The surface that this binder covered, on the AraC/XylS-type helix-turn-helix domain of the probable transcriptional regulator LumQ from Photobacterium leiognathi, was made of several helices and their connecting loops. It offered a tyrosine, a valine and a histidine to pack against, amid serines, glutamines and positively charged side chains.

Target sequence: VLIDNYIEQHLQKKISVAELSSVAFLAQSQFYALFKSQMGITPHQYVLRKRLDLAKQLIAERQKPLSQVAQLCGFSSQSSFSQAFRRLYGMSPTRYQFF

The binder was a 77-residue miniprotein that laid two helices across this surface.

Starting sequence: MSVEEEIRALDEALEVQEERLDDLDRVLGRYIAKIRRGGPGALSEEERRAYASAIKRAIETEDIIYLLEDAIQRLRQ

Backbone model:
């Protein structure tokens, strides 16, 4: 609960396992196991999912090229954006933008 | 090596690490499901050690991903 709120409020910047475990007052291994158990996914995957949700919204607005969408959502490159997008949604962002 | 080539190399390394984390996520999920079905004692001593090792490796992989992303960000600035 407290960690969920912290992640949601700081989603757009880099969040480390060390930072999150400190907020929770837990050792890193205890925090990681608890997070995975309660959320069903790793902290990295949770942040990626939230970034990709934002990317879907920006693509639907059809006002920005995909390279700019990737940048605005915090992805390091369009390549990593496309791979993460395909992994979560089952198709490339290029393909998605034509639906 | 140009900045663009350095970023491409870091992106490739990042992809490898994300695949490792996906593998570790699946391993952790199996242990967590077993604990949920059978309680804290469901894991053998060997399984408890493997679970702890997987947690440690997952955290290490997350740390490497963080560093790779930070390096790419610095190169773009």
């Amino acid at each position: 609960v407290l960690i969920d709120n912290y992640i949601e409020q700081h989603l757009q910047k880099k969040i480390s396992v060390a930072e999150l475990s400190s907020v929770a007052f837990l050792a890193q291994s205890q925090f990681y196991a608890l997070f995975k158990s309660q959320m069903g996914i790793t902290p990295h995957q949770y942040v990626l999912r939230k970034r990709l949700d934002l990317a879907k919204q920006l693509i639907a607005e059809r006002q920005k090229p995909l390279s700019q969408v990737a940048q605005l959502c915090g992805f390091s490159s369009q390549s990593s954006f496309s791979q993460a997008f395909r992994r979560l949604y089952g198709m490339s962002p290029t393909r998605y933008q034509f639906f | 090596m140009s900045v663009e080539e350095e970023i491409r190399a870091l992106d490739e390394a990042l992809e490898v690490q994300e695949e490792r984390l996906d593998d570790l996520d699946r391993v952790l999920g199996r242990y967590i499901a077993k604990i949920r079905r059978g309680g804290p004692g469901a894991l053998s001593e060997e399984e408890r050690r493997a679970y702890a090792s997987a947690i440690k490796r997952a955290i290490e992989t997350e740390d490497i991903i963080y560093l790779l992303e930070d390096a790419i960000q610095r190169l773009r600035q």

All structures and outcomes here came from computation, and no affinity was measured. Each round mutated the working design, the best binder up to that point, and was compared with it.

Round 1 tried L14->N + E62->I. Binder L14, on the first helix, grazed target S76 and S80. E62, on the second, lay against target V17, Y32 and H44 and hydrogen-bonded to Y32 and the H44 backbone. The pair was predicted to destabilize the complex greatly, and no reliable binding pose emerged. Isoleucine cannot make the glutamate's hydrogen bonds, a plausible cause, although the asparagine may have contributed.

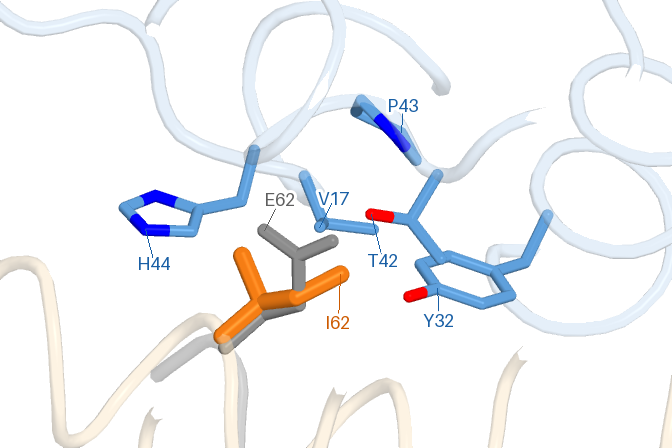
Binder E62->I is overlaid on the earlier pose by target V17, Y32, T42, P43 and H44, with the old side chain gray, the new one orange and target residues blue. Only one of the repeated predictions is pictured each time, with dashes for its possible hydrogen bonds; the text follows the consensus of the predictions, so the two can differ.

Round 2 combined E15->K + E69->F. E15, on the first helix, hydrogen-bonded to target Q83, while E69, on the second, brushed target K14, H44 and R51. A large destabilization was predicted, and the binder could not be placed with confidence. Removing two negative charges and adding a positive one may have suited this basic surface poorly.

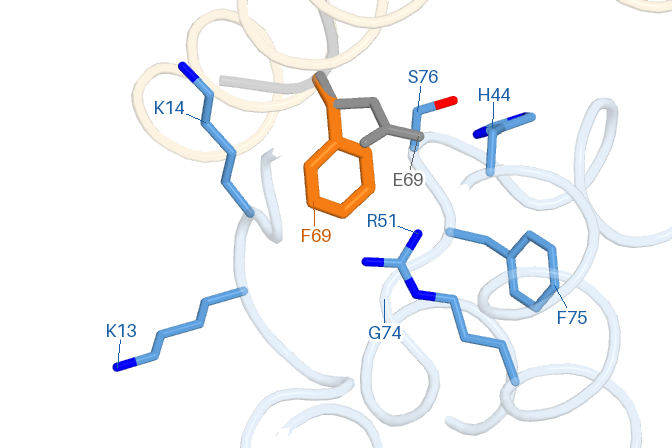
Binder E69->F is shown with nearby target residues, including K14, H44, R51 and S76.

In round 3, E15->H + I32->Y changed the partner of target Q83 again, along with a first-helix isoleucine resting on target K36 and S37. This was predicted to destabilize the complex severely. With no dependable pose, a lost hydrogen bond and crowding by the tyrosine both remained conjectures.

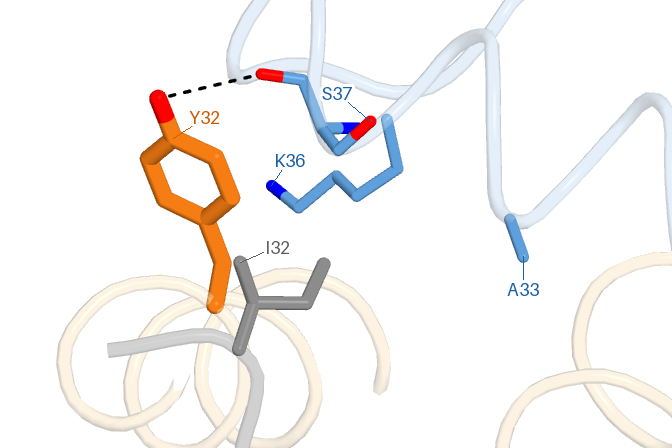
Binder I32->Y appears beside target A33, K36 and S37.

Round 4 tested E15->R alone, replacing the glutamate that leaned on and bonded to target Q83. The mutation was predicted to destabilize the complex, and it left the pose uncertain. Arginine can also hydrogen-bond to glutamine, so the charge reversal may have been the difficulty in this particular sequence.

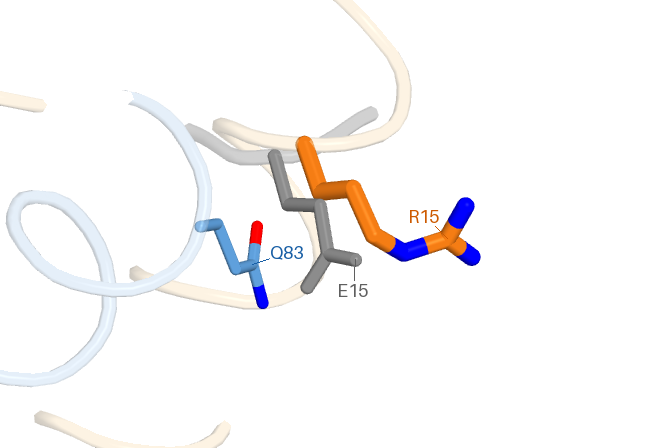
Binder E15->R is drawn with target Q83.

Round 5 introduced D11->H + Q73->E. D11, on the first helix, hydrogen-bonded to target S77, and Q73, on the second, to target K14. The prediction was a much less stable complex, without a trustworthy pose. Glutamate should be compatible with a lysine, which cast some suspicion on the bulkier histidine, but neither mutation was tested alone.

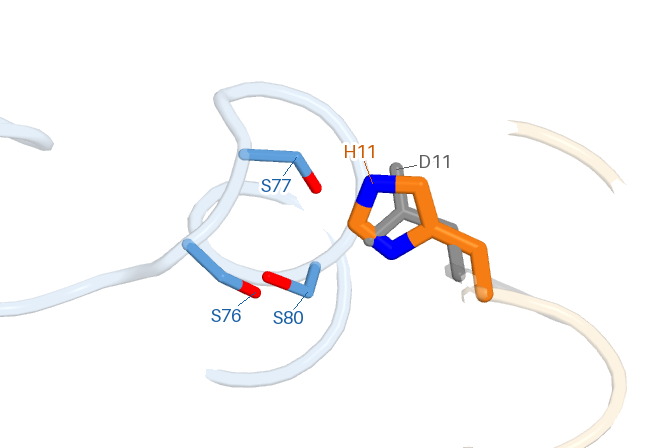
Binder D11->H is shown near target S76, S77 and S80.

Round 6 paired D11->E + I59->V. D11 bonded to target S77, and I59, on the second helix, nestled among target V17, Q28, S29 and Y32. Together they were predicted to destabilize the complex, so the starting sequence remained the working design. E11 kept the hydrogen bond and binder E62 gained contact with target P43, but V59 reached only Q28 and Y32. Valine, one carbon smaller, probably filled this patch less well.

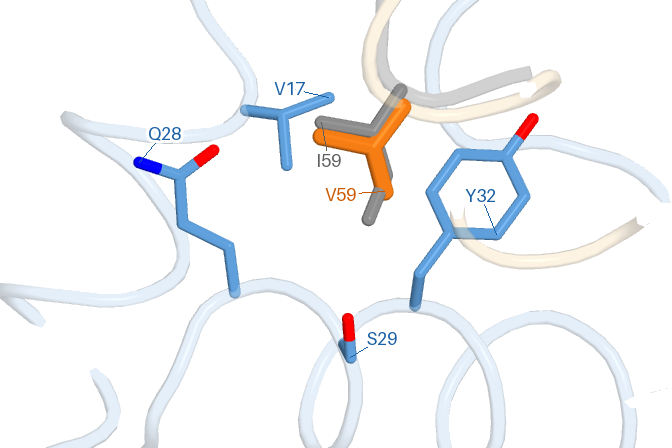
Binder I59->V appears among target V17, Q28, S29 and Y32.

Round 7 made the single mutation R76->Q near the end of the second helix, where the arginine hydrogen-bonded to the backbone of target S76. It was predicted to stabilize the complex greatly and entered the working design. Glutamine made the same bond, so the contacts did not explain the gain. Shedding a positive charge near a basic target was one possible reason.

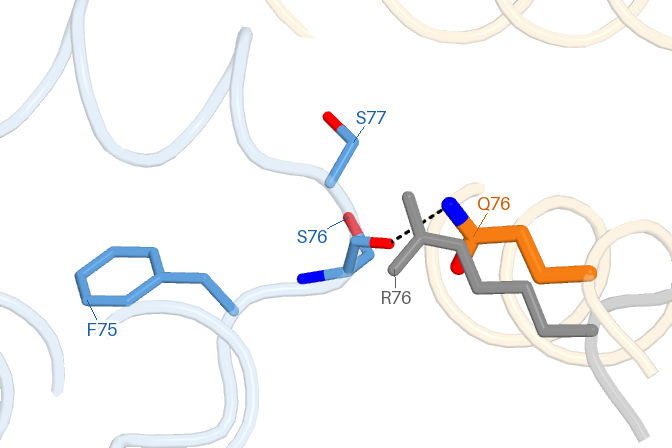
Binder R76->Q is drawn beside target F75, S76 and S77.

Round 8 tried L28->M + D70->V. L28, on the first helix, rested against target Y32 and K36, and D70, on the second, formed a salt bridge with target K14. Predicted to stabilize the complex, both mutations were carried forward. M28 kept the leucine's partners, and V70 touched K14 without the salt bridge. Binder E69 gained a backbone-mediated hydrogen bond with target S76, while binder Q73 lost its bond to K14. Flexible methionine may have fitted better, or valine may have suited the lysine's hydrocarbon stem.

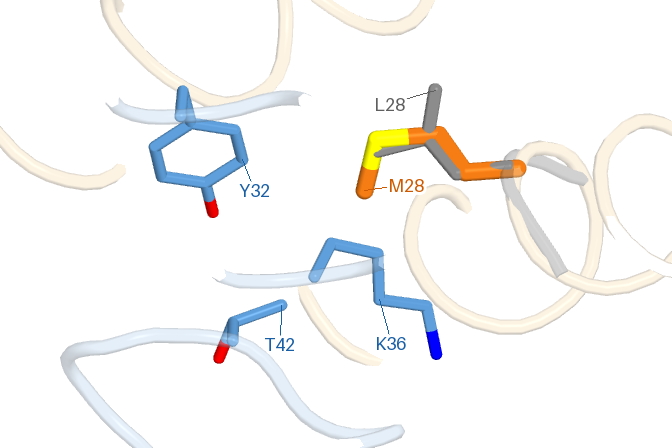
Binder L28->M is shown with target Y32, K36 and T42.

Round 9 brought E15->R + I72->T. By then E15 only skimmed target Q83, while I72, on the second helix, lay against target S76. The pair was predicted to stabilize the complex and joined the working design. R15 pressed against Q83 and hydrogen-bonded to it, and T72 stayed on S76. Binder E69 and Q76 lost their bonds to that serine, and binder I59 left target S29. Since E15->R alone had been unfavorable in round 4, either the intervening mutations had changed its effect or the polar threonine supplied the benefit.

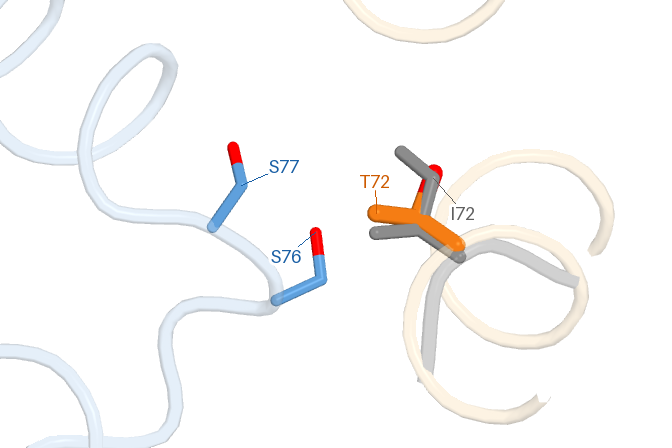
Binder I72->T appears next to target S76 and S77.

In round 10, Q73->W replaced a glutamine that now made only glancing contact with target K14 and S76. Predicted stability was essentially unchanged, and the mutation was not kept. Tryptophan touched the same residues just as lightly, though binder Q76 regained its bond to the target S76 backbone. The large ring apparently found little to cover.

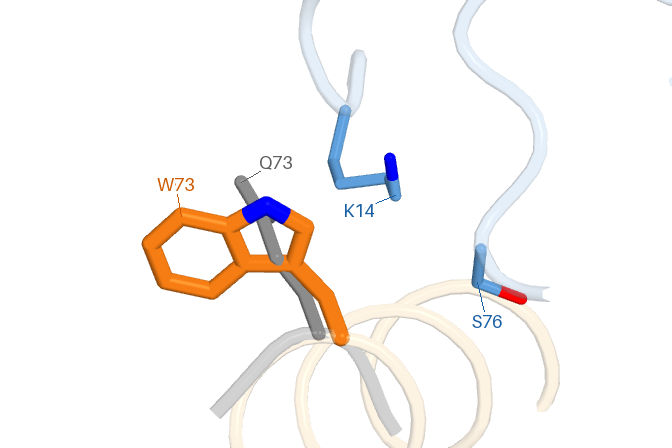
Binder Q73->W is drawn with target K14 and S76.

Round 11 combined E18->Q + Y51->H. E18, on the first helix, lay against target H44, hydrogen-bonded to it and formed a salt bridge with target R87. Y51, on the second, grazed target A33. The complex was predicted to be strongly destabilized. Q18 scarcely reached H44 and R87, and H51 had no consistent partner. Binder R15 lost its bond to target Q83 and M28 its contact with target K36, although I59 recovered target S29. Glutamine has nearly the shape of glutamate, so the missing charge was a likely culprit.

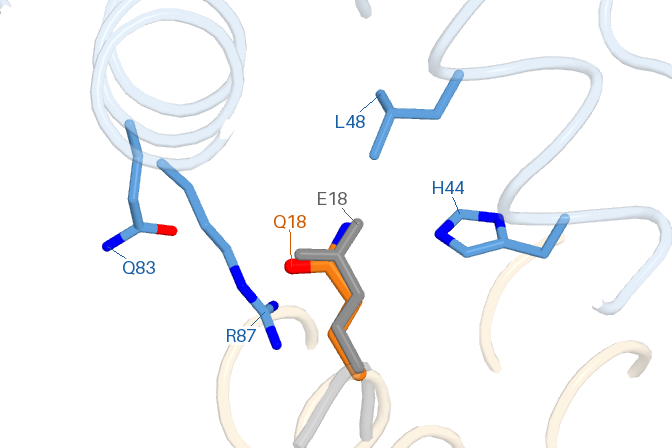
Binder E18->Q is shown among target H44, L48, Q83 and R87.

Round 12 altered the first helix with I7->V + D25->L. I7 brushed target S77, while D25 formed a salt bridge with target K36 and touched target T42. These mutations were predicted to destabilize the complex sharply, and no credible pose resulted. Losing the charge pair seemed a likelier cause than trimming a peripheral isoleucine.

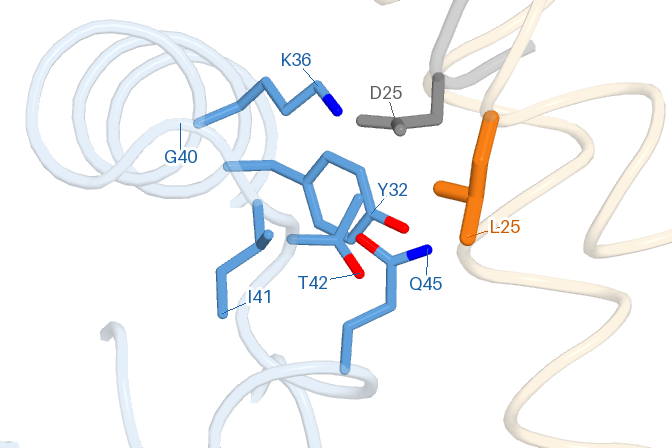
Binder D25->L appears with nearby target residues, including Y32, K36, T42 and Q45.

Round 13 tested I32->R + Q76->R. I32 sat against target K36 and S37, and Q76 lightly touched target S76 and S77. A steep loss of stability was predicted, with the binder's placement unresolved. The pair reversed round 7 and put an arginine where a target lysine had been the neighbor, so charge repulsion could have arisen from either mutation.

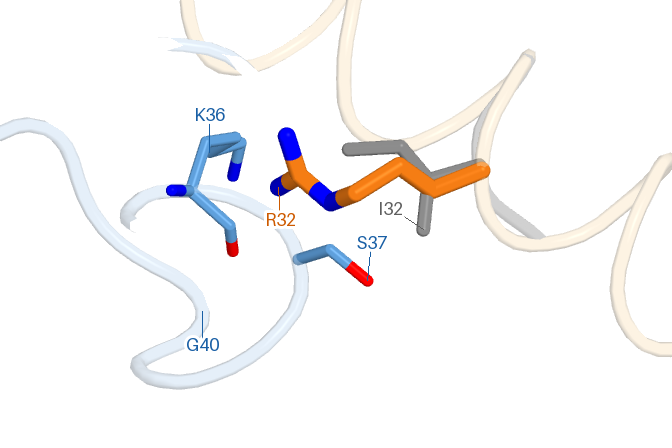
Binder I32->R is overlaid on the earlier pose beside target K36, S37 and G40.

Round 14 applied E62->I + V70->S. E62 contacted target V17, Y32, P43 and H44, still bonding to Y32 and the H44 backbone, and V70 leaned on target K14. The variant was predicted to destabilize the complex greatly and gave no reliable pose. Its resemblance to round 1 strengthened the case for glutamate at position 62, though neither round isolated it.

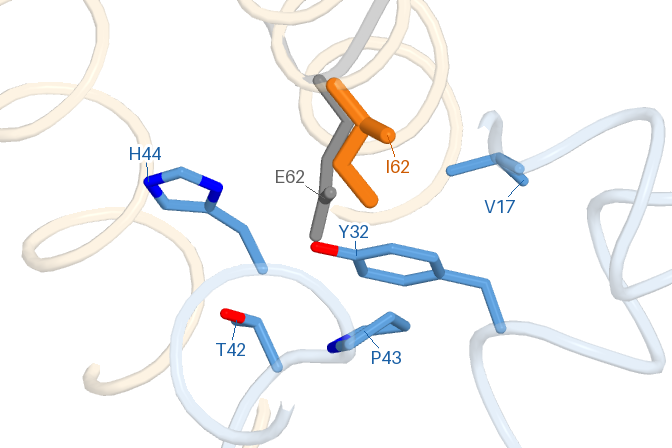
Binder E62->I is laid onto the earlier pose among target V17, Y32, T42, P43 and H44.

In round 15, A58->G removed a second-helix methyl group that rested on target Y32. The predicted effect was about neutral, and the working design kept alanine. G58 hardly reached Y32 and binder R15 lost its bond to target Q83, but binder I59 picked up target S29 and E62 bonded to target T42. These shifts may have offset one another.

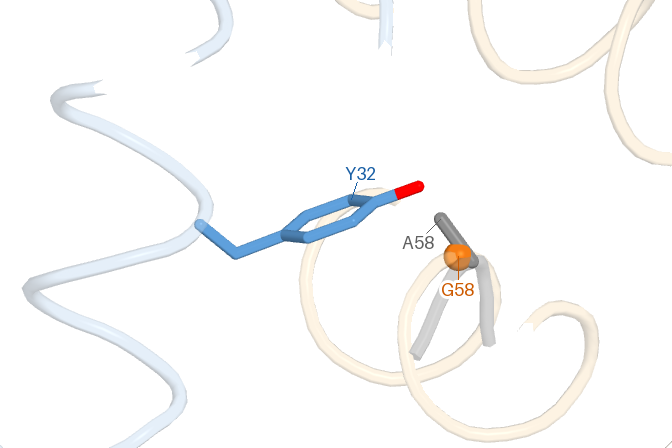
Binder A58->G is drawn beside target Y32.

Round 16 tried D22->N + I55->Y. D22, on the first helix, hydrogen-bonded to target Q45 and paired with the charge of target R87. I55, on the second, covered target Y32 and A33. Heavy destabilization was predicted, with no convincing pose. Asparagine cannot form the salt bridge, and tyrosine may have been too large for the isoleucine's place.

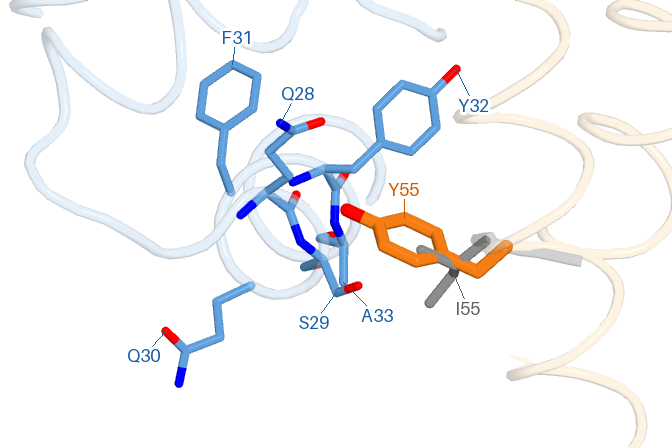
Binder I55->Y is overlaid on the earlier pose along target Q28 through A33.

Round 17 made I59->F alone, where isoleucine contacted target V17, Q28 and Y32. It was predicted to destabilize the complex by a wide margin. F59 met S29 and Y32 but no longer V17 or Q28, and binder R15 lost its bond to target Q83. The rigid ring probably could not settle where the branched side chain had fitted.

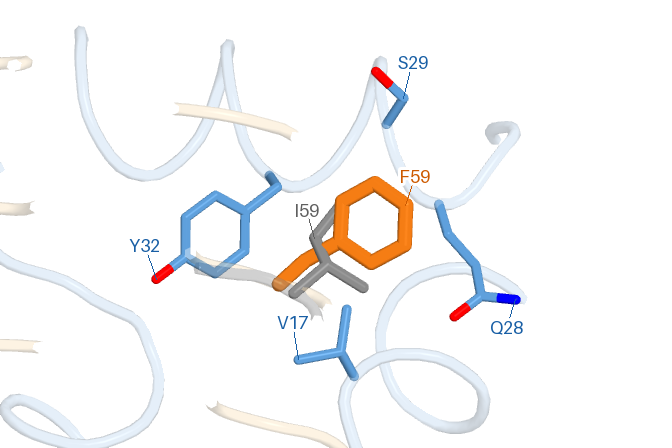
Binder I59->F is shown with target V17, Q28, S29 and Y32.

Round 18 paired I32->M + I59->A, changing the isoleucine on target K36 and S37 and the one on target V17, Q28 and Y32. A far less stable complex was predicted. M32 kept its partners, but A59 retained only Y32. Binder R15 and R36 lost their bonds to target Q83 and the S37 backbone, respectively, and binder M28 slipped off target K36. Alongside the valine and phenylalanine results, this suggested that position 59 needed isoleucine's size and shape.

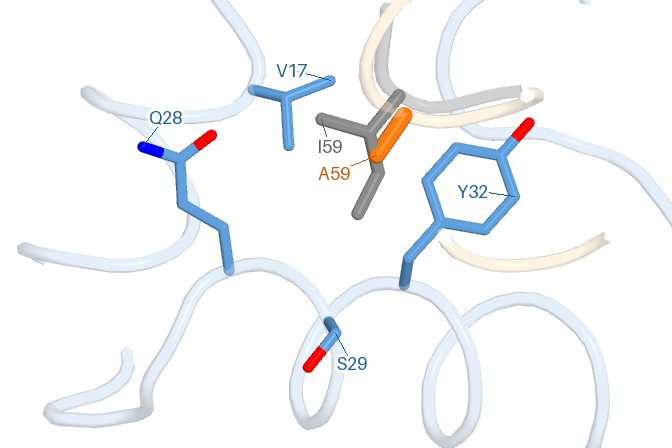
Binder I59->A appears beside target V17, Q28, S29 and Y32.

Round 19 changed the second helix with V70->I + L75->R. V70 lay on target K14, whereas L75 had no persistent target contact. The pair was predicted to destabilize the complex greatly, leaving no dependable contacts to explain why. Added positive charge, or disturbed packing within the binder, might have been responsible.

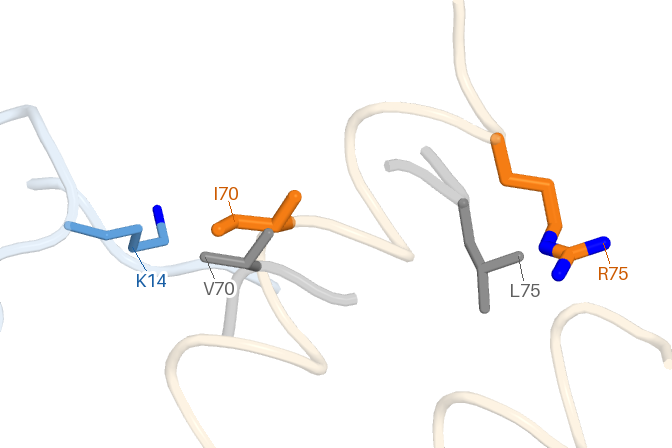
Binder V70->I + L75->R is overlaid on the earlier pose with target K14.

The best design overall was the working design from round 9, carrying E15->R + L28->M + D70->V + I72->T + R76->Q. Together these were predicted to stabilize the complex greatly relative to the start, and the interface was modelled with confidence.

Final sequence: MSVEEEIRALDEALRVQEERLDDLDRVMGRYIAKIRRGGPGALSEEERRAYASAIKRAIETEDIIYLLEVATQRLQQ

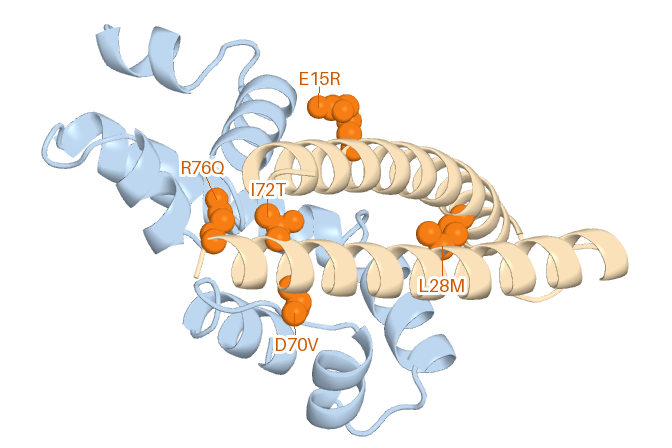
The final complex is shown with the target pale blue, the binder pale orange and the side chains that differ from the start as orange spheres.

The predictions favored a binder that surrounded target Y32 with moderately sized nonpolar side chains: methionine at 28, isoleucine at 55 and especially isoleucine at 59, with a small residue at 58. Binder I32 extended this packing to target K36 and S37, L21 and I65 covered target H44, and Y66 and V70 lay on the loop bearing target K14.

They also favored acidic residues at the polar anchors: binder E62 for target Y32 and the H44 backbone, E18 and D22 for target R87, and D25 for target K36, although this evidence came from paired mutations. Near target S76 and S77, the preferred binder had aspartate at 11, threonine at 72 and neutral glutamine at 76. The changes to avoid were neutralizing the acidic anchors, shrinking position 59 or making it aromatic, and adding positive charge. Arginine at 15, facing target Q83, was the exception on charge, and it was favored only in the company of other mutations.